Designing a minibinder against a PIN family toxin

Target sequence: MRLVLDTNVVISALVWGGVPYQLLQAAAAGTVDLYTSPVLLDELRGVLARPHLAQRLMGQQRSVEQAVEFYAKLCRSVEPLHTPRTVPNDPDDDHVVATAIEAQAHLIVSGDKHLLQLKDSISIPVLKAQDALLRIGGGDQDRDLSP

Starting binder, a helical minibinder of 65 residues: SDYEEIEEVFEFAIELLENGEMSDEDVEDIFEELEDFLEENPSEEAEELADDLMDRFISALAAAQ

Folding the sequences together gives this model.
Amino acid sequence: MRLVLDTNVVISALVWGGVPYQLLQAAAAGTVDLYTSPVLLDELRGVLARPHLAQRLMGQQRSVEQAVEFYAKLCRSVEPLHTPRTVPNDPDDDHVVATAIEAQAHLIVSGDKHLLQLKDSISIPVLKAQDALLRIGGGDQDRDLSP
Amino acid sequence: SDYEEIEEVFEFAIELLENGEMSDEDVEDIFEELEDFLEENPSEEAEELADDLMDRFISALAAAQ
């Protein structure tokens, strides 16, 4: 199953954990395939470099570059030929959709209401992280909380 | 209740963030508050609330910096 994660989902996984981090664990285990693009990695790096987020990472003894590289190593990178205007008023969301189309992704994972509103406007479903984790388990309620 | 208290903590924290009134230590305290909430309330309902609150907080952190 091929997934593309919205930048805020990735940030949550890297600085907090929770269900977003369980999606990264699923990728590390080979259960899913994560896709990204150079534009999305640049966006992630830029947001993580902001003071509060960079300071949070330093408290975890990681640099912004180390966090971005960790995520990039879990992903396959694609480069979209076009970035169509799919999400009105949010060009950053257009990059997520373009990456997902190029990767032929099965799911986009986001909590952003603009992306969630596009469910029927694009052929790729958009789910929140909790719902995506359930979909990966085939409807199984198992959480990755084992030791 | 703990659920109402943690919601109020995050709503107030987001307001402070949007006003530029949170230090880095204050931000770390918010993460710790959510960790404590989950330790005291180990349930699927608490995890769902925590994910929602954290998504809102991360969005505010990304926008306010």

The target was the PIN family toxin component of a toxin-antitoxin system from Burkholderiales. Its site was mostly helical, with a largely nonpolar stretch at I11, S12, V15, W16 and V19, and a more polar one at R50, H52, L53, Q55 and R56. The binder's second helix lay against target H52, Q55, R56, V15 and W16, while its third ran from V19 past W16 and I11 to R50.

All structures and effects of sequence changes were computed, not measured. Each variant was built on the best design so far, the incumbent, and compared with it. Edits always name binder residues.

The first variant, V27A+M54A, shortened side chains resting on target H52 and W16, respectively. This variant was predicted to bind less tightly than the incumbent. It had no reliable placement on the target. Both edits removed nonpolar surface next to a target ring, a plausible cost that could not be divided between them.

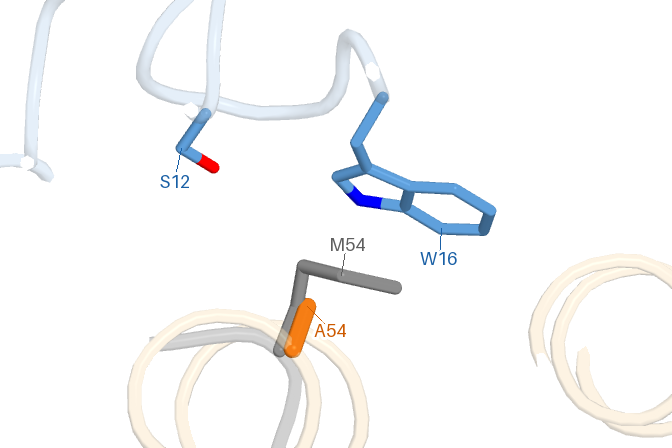
M54A overlaid on the earlier design's pose beside target S12 and W16, with the old side chain gray, the new one orange and target residues blue. The close-ups each come from a single predicted structure, whose polar contacts are dashed; the text follows the consensus of the predictions, so the two can differ.

E44A+D55L replaced two acidic residues: E44 had no consistent target contact, and D55 only grazed target G111. Predicted binding rose sharply, and the pair entered the incumbent. L55 settled against target N8, V9 and S12, while A44 stayed clear and binder E28 lost its packing on R56. Leucine probably filled a spot where a carboxylate was costly to bury, although neither edit was tested separately.

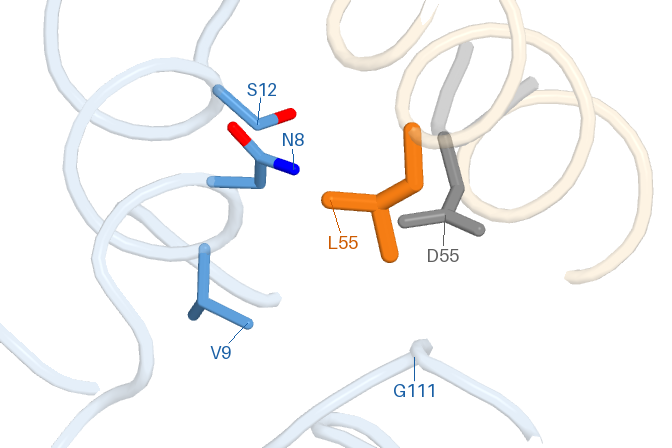
D55L with target N8, V9, S12 and G111.

L34G removed a side chain that lay against target W16. The prediction placed it about level with the incumbent, which was retained. Glycine hardly reached W16, and binder M22, I58 and L61 lost contacts, but binder D51 and S59 gained hydrogen bonds to W16 and N8. Those gains may have offset the losses.

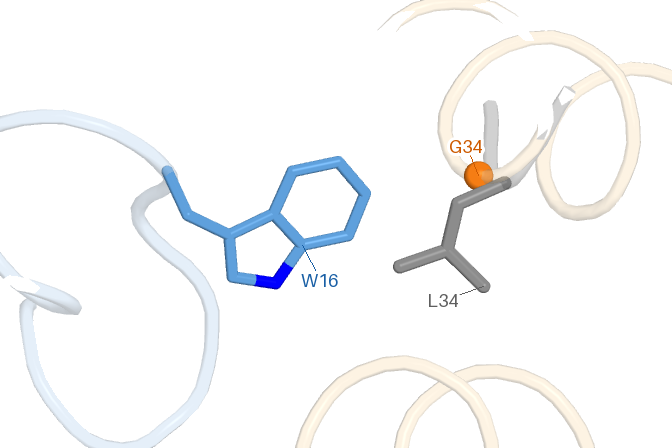
L34G with target W16.

D51V replaced an aspartate that touched target V19 and hydrogen-bonded to its backbone. This variant was expected to bind more tightly, and it became the incumbent. Valine nestled against target W16, V19 and P20. Binder A50 also reached W16 and E48 made a backbone hydrogen bond with Q130, while E35 lost its packing on W16. Nonpolar contact apparently more than repaid the lost bond in this setting.

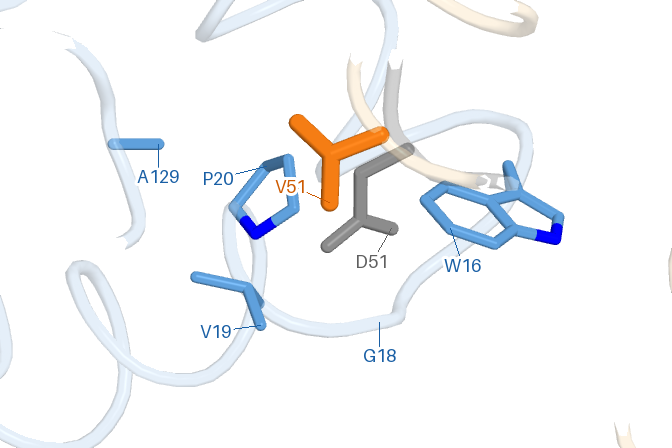
D51V with target W16, G18, V19, P20 and A129.

L55M+I58Q changed neighbors on the third helix, where L55 touched target N8 and V9, and I58 touched N8, I11 and S12. Modelled binding dropped steeply. No dependable complex emerged. A polar amide beside I11 and a more flexible chain at 55 could each have loosened the fit.

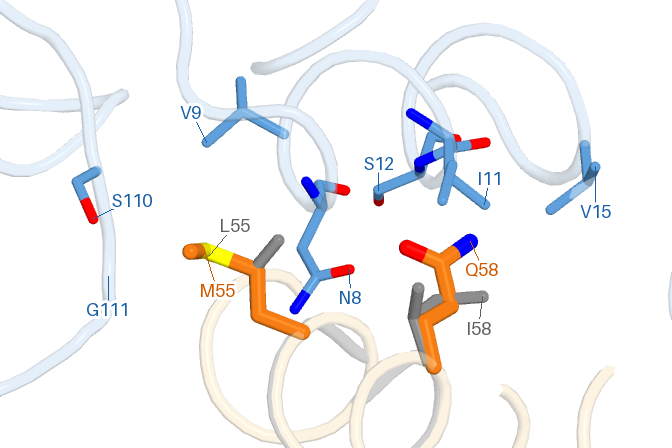
L55M+I58Q overlaid on the earlier design's pose, with target N8, V9, I11, S12, V15, S110 and G111.

In A44P+L61F, the old alanine had by now a backbone hydrogen bond with target Q130, and the leucine lay against H52 and L53. The prediction put the pair below the incumbent. Those contacts survived and F61 added a backbone hydrogen bond with R50, but binder I58 lost touch with S12. The larger ring may have shifted the helix, or proline may have strained it; the contacts did not settle the matter.

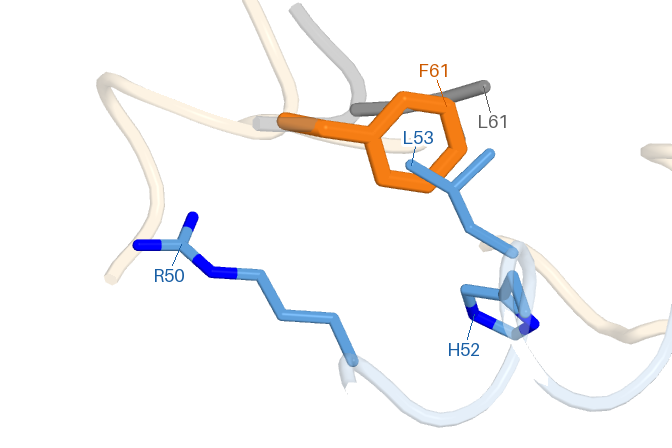
L61F with target R50, H52 and L53.

D24Q+E28S+M54D altered three contacts. D24 hydrogen-bonded to target H52 and touched Q55, E28 formed a salt bridge with R56, and M54 rested on W16. The variant was predicted to bind far less tightly. Its position on the target was uncertain. Serine could not replace the salt bridge, and aspartate brought charge to a tryptophan face, so several causes were plausible.

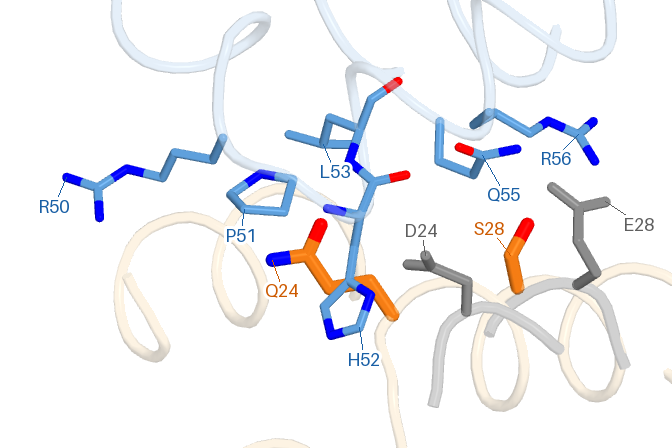
D24Q+E28S overlaid on the earlier design's pose, with target R50, P51, H52, L53, Q55 and R56.

A44L+I58P changed the residue whose backbone bonded to target Q130 and the one lying on N8, I11 and S12. Computed binding fell a long way. No convincing pose was found. Proline lacks the amide hydrogen needed within a helix, so I58P was the likelier culprit, though it was not isolated.

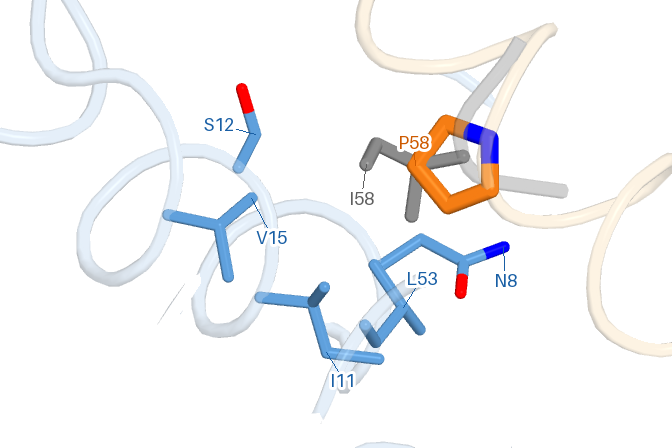
I58P overlaid on the earlier design's pose, with target N8, I11, S12, V15 and L53.

M54V changed only the methionine on target W16. The prediction ranked it above the incumbent, and it was carried forward. Valine kept W16 and also reached S12, although binder F31 lost contact with V15. Together with the alanine and aspartate variants, which both carried other edits, this suggested a position suited to a compact nonpolar side chain with some bulk.

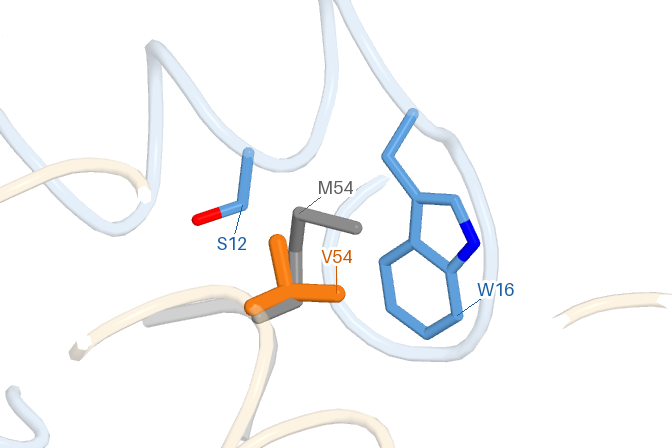
M54V with target S12 and W16.

A62H+A63R enlarged two alanines near the binder's C-terminus. A62 made a backbone hydrogen bond with target R50, and A63 had no lasting contact. This variant was expected to bind much more weakly than the incumbent. H62 nevertheless kept the backbone bond, hydrogen-bonded to N8 and lay against E43 and V47, and binder L61 gained a backbone bond with R50. R63 merely brushed R50, placing like charges near each other.

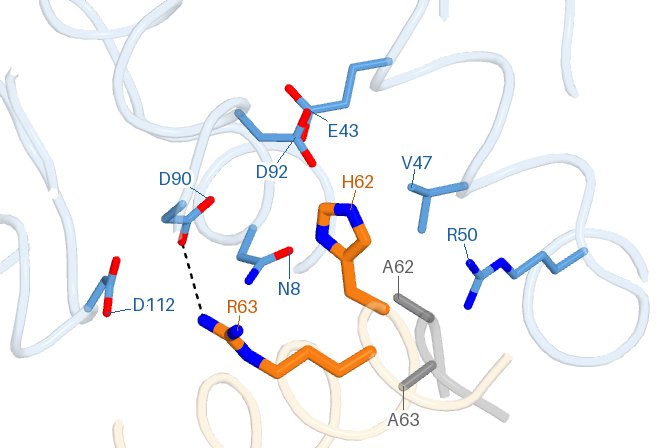
A62H+A63R with target N8, E43, V47, R50, D90, D92 and D112.

A62H was then tried by itself, again replacing the alanine bonded to target R50. Predicted binding stayed about the same, and the incumbent stood. Histidine made the same contacts as before, and binder M22 now leaned on H52. The comparison pointed to A63R as the source of the previous loss, perhaps through repulsion from R50. It also showed that extra contacts need not improve a prediction.

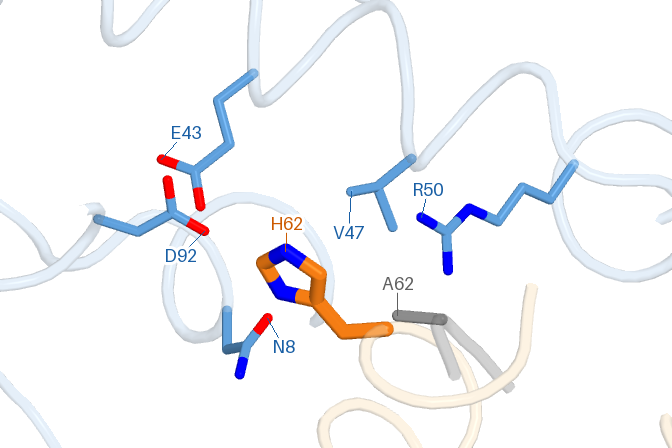
A62H with target N8, E43, V47, R50 and D92.

D24P+V51D+A62H combined that histidine with two other edits. D24 had engaged target H52 and Q55, V51 had covered W16, V19 and P20, and A62 had bonded to R50. The prediction placed the trio above the incumbent, and all three edits were kept. P24 fitted against target P51, H52 and Q55. The restored D51 hydrogen-bonded to W16 and the V19 backbone, while H62 bonded to both N8 and E43 and touched V47. Binder E35 and L38 packed against W16, though E35 lost a hydrogen bond there, A50 left W16 and V54 left S12.

Proline is readily accepted near the start of a helix, which probably made position 24 hospitable. Still, A62H had been neutral alone and V51D reversed an earlier gain, so the edits may have depended on one another, and none could claim the credit.

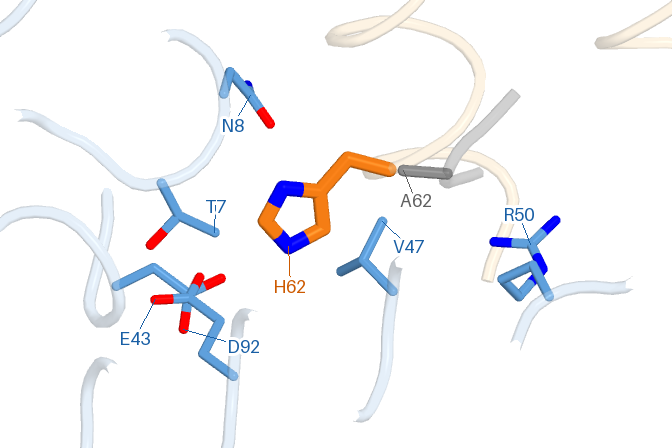
A62H with target T7, N8, E43, V47, R50 and D92.

L61I reshaped a residue that lay against target R50, H52 and L53 and made a backbone bond with R50. The variant was predicted to bind about as tightly as the incumbent and was not adopted. Isoleucine kept the bond but packed only on L53, while binder I58 regained S12. The small rearrangement seemed to balance out.

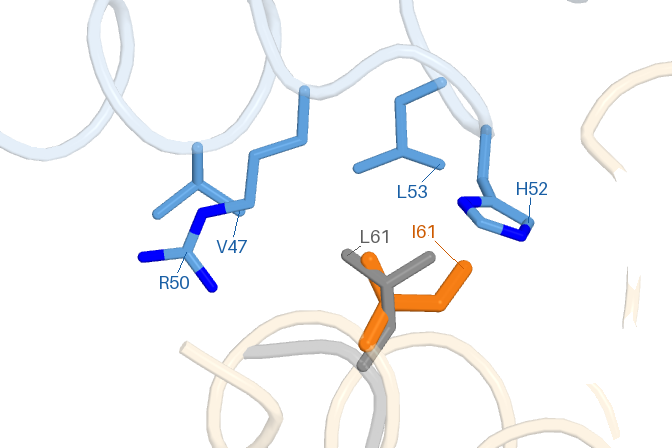
L61I with target V47, R50, H52 and L53.

E25A+L34G+L61I changed a glutamate with no persistent target contact, a leucine on target W16, and the leucine beside R50, H52 and L53. Modelled binding declined sharply. The binder had no trustworthy pose. L34G and L61I had each been neutral, the former in an earlier incumbent, so their costs may have added up, or glycine was no longer tolerated. An effect of E25A could not be excluded.

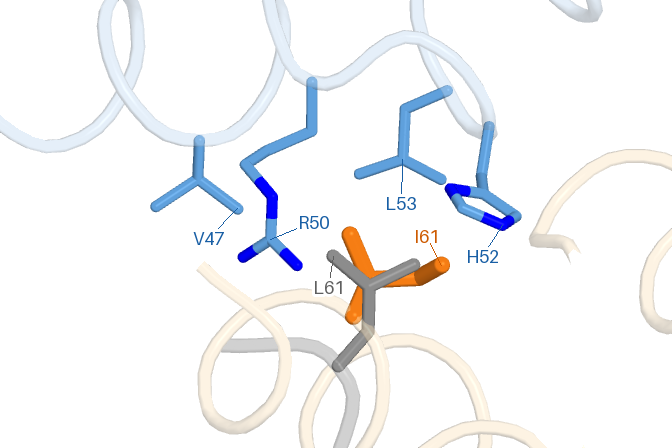
L61I overlaid on the earlier design's pose, with target V47, R50, H52 and L53.

E28L+L34V+E35L edited the second helix, where E28 paired with target R56, and L34 and E35 lay against W16. The prediction put it far below the incumbent. No clear binding arrangement remained. Leucine could not form the salt bridge, and valine is shorter and less suited to helices than leucine, so a greasier face was apparently no substitute for these particular residues.

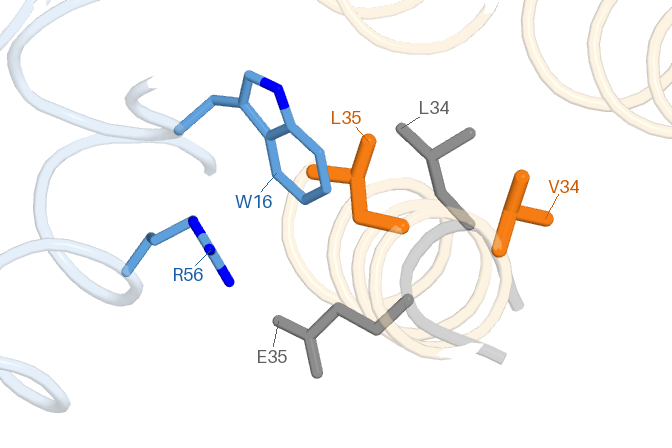
L34V+E35L overlaid on the earlier design's pose, with target W16 and R56.

D51Y+L55H+S59Q put new side chains along the third helix. D51 had bonded to target W16 and the V19 backbone, L55 had rested on N8 and V9, and S59 had only skimmed N8. This variant was expected to bind far less tightly. It could not be placed with confidence. Rings at 51 and 55 may have crowded spots that had accepted aspartate, valine or leucine, though the individual effects were unknown.

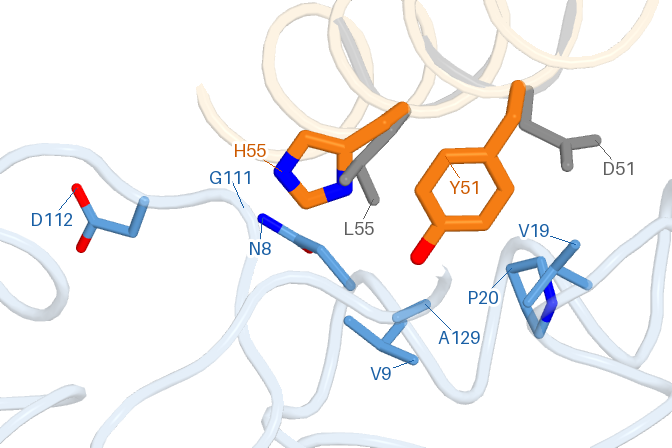
D51Y+L55H overlaid on the earlier design's pose, with target N8, V9, V19, P20, G111, D112 and A129.

The best design overall came from the D24P+V51D+A62H variant and differed from the start by D24P+E44A+M54V+D55L+A62H. It was predicted to bind far better than the starting binder, with a confidently modelled interface.

Final binder: SDYEEIEEVFEFAIELLENGEMSPEDVEDIFEELEDFLEENPSAEAEELADDLVLRFISALHAAQ

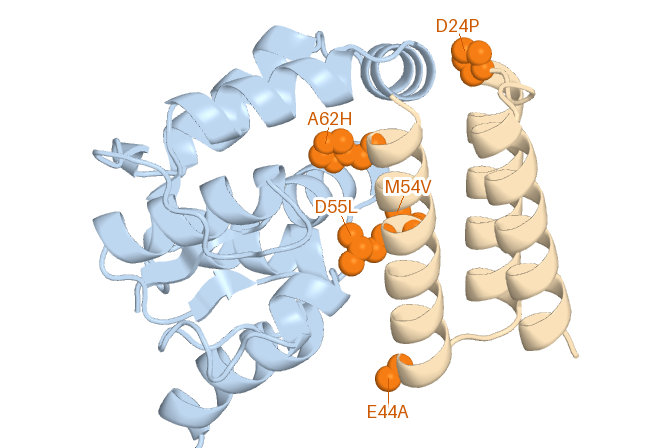
The whole final complex, with the target pale blue, the binder pale orange and side chains that differ from the start shown as orange spheres.

The predictions favored a binder that surrounded target W16, using F31, L34, E35 and L38 from one helix and a compact valine at 54 from the other. Binder position 51 could offer either valine for packing or aspartate for hydrogen bonds, depending on its company. Branched nonpolar residues at 55 and 58 covered target N8, V9 and I11, and the largest predicted gain came with the pair that included D55L. Around target H52, the favored design placed M22, P24, V27 and an aliphatic residue at 61, with acidic E28 facing R56. Histidine at 62 reached target N8 and E43 but appeared in a gain only alongside other edits.

The clearest thing to avoid was arginine at binder position 63, near target R50. With less certainty, because the edits came in groups, the predictions also disfavored polar residues or proline at 58, alanine or aspartate at 54, rings at 51, 55 and 61, losing the E28 salt bridge, and stacking edits that had each looked harmless alone.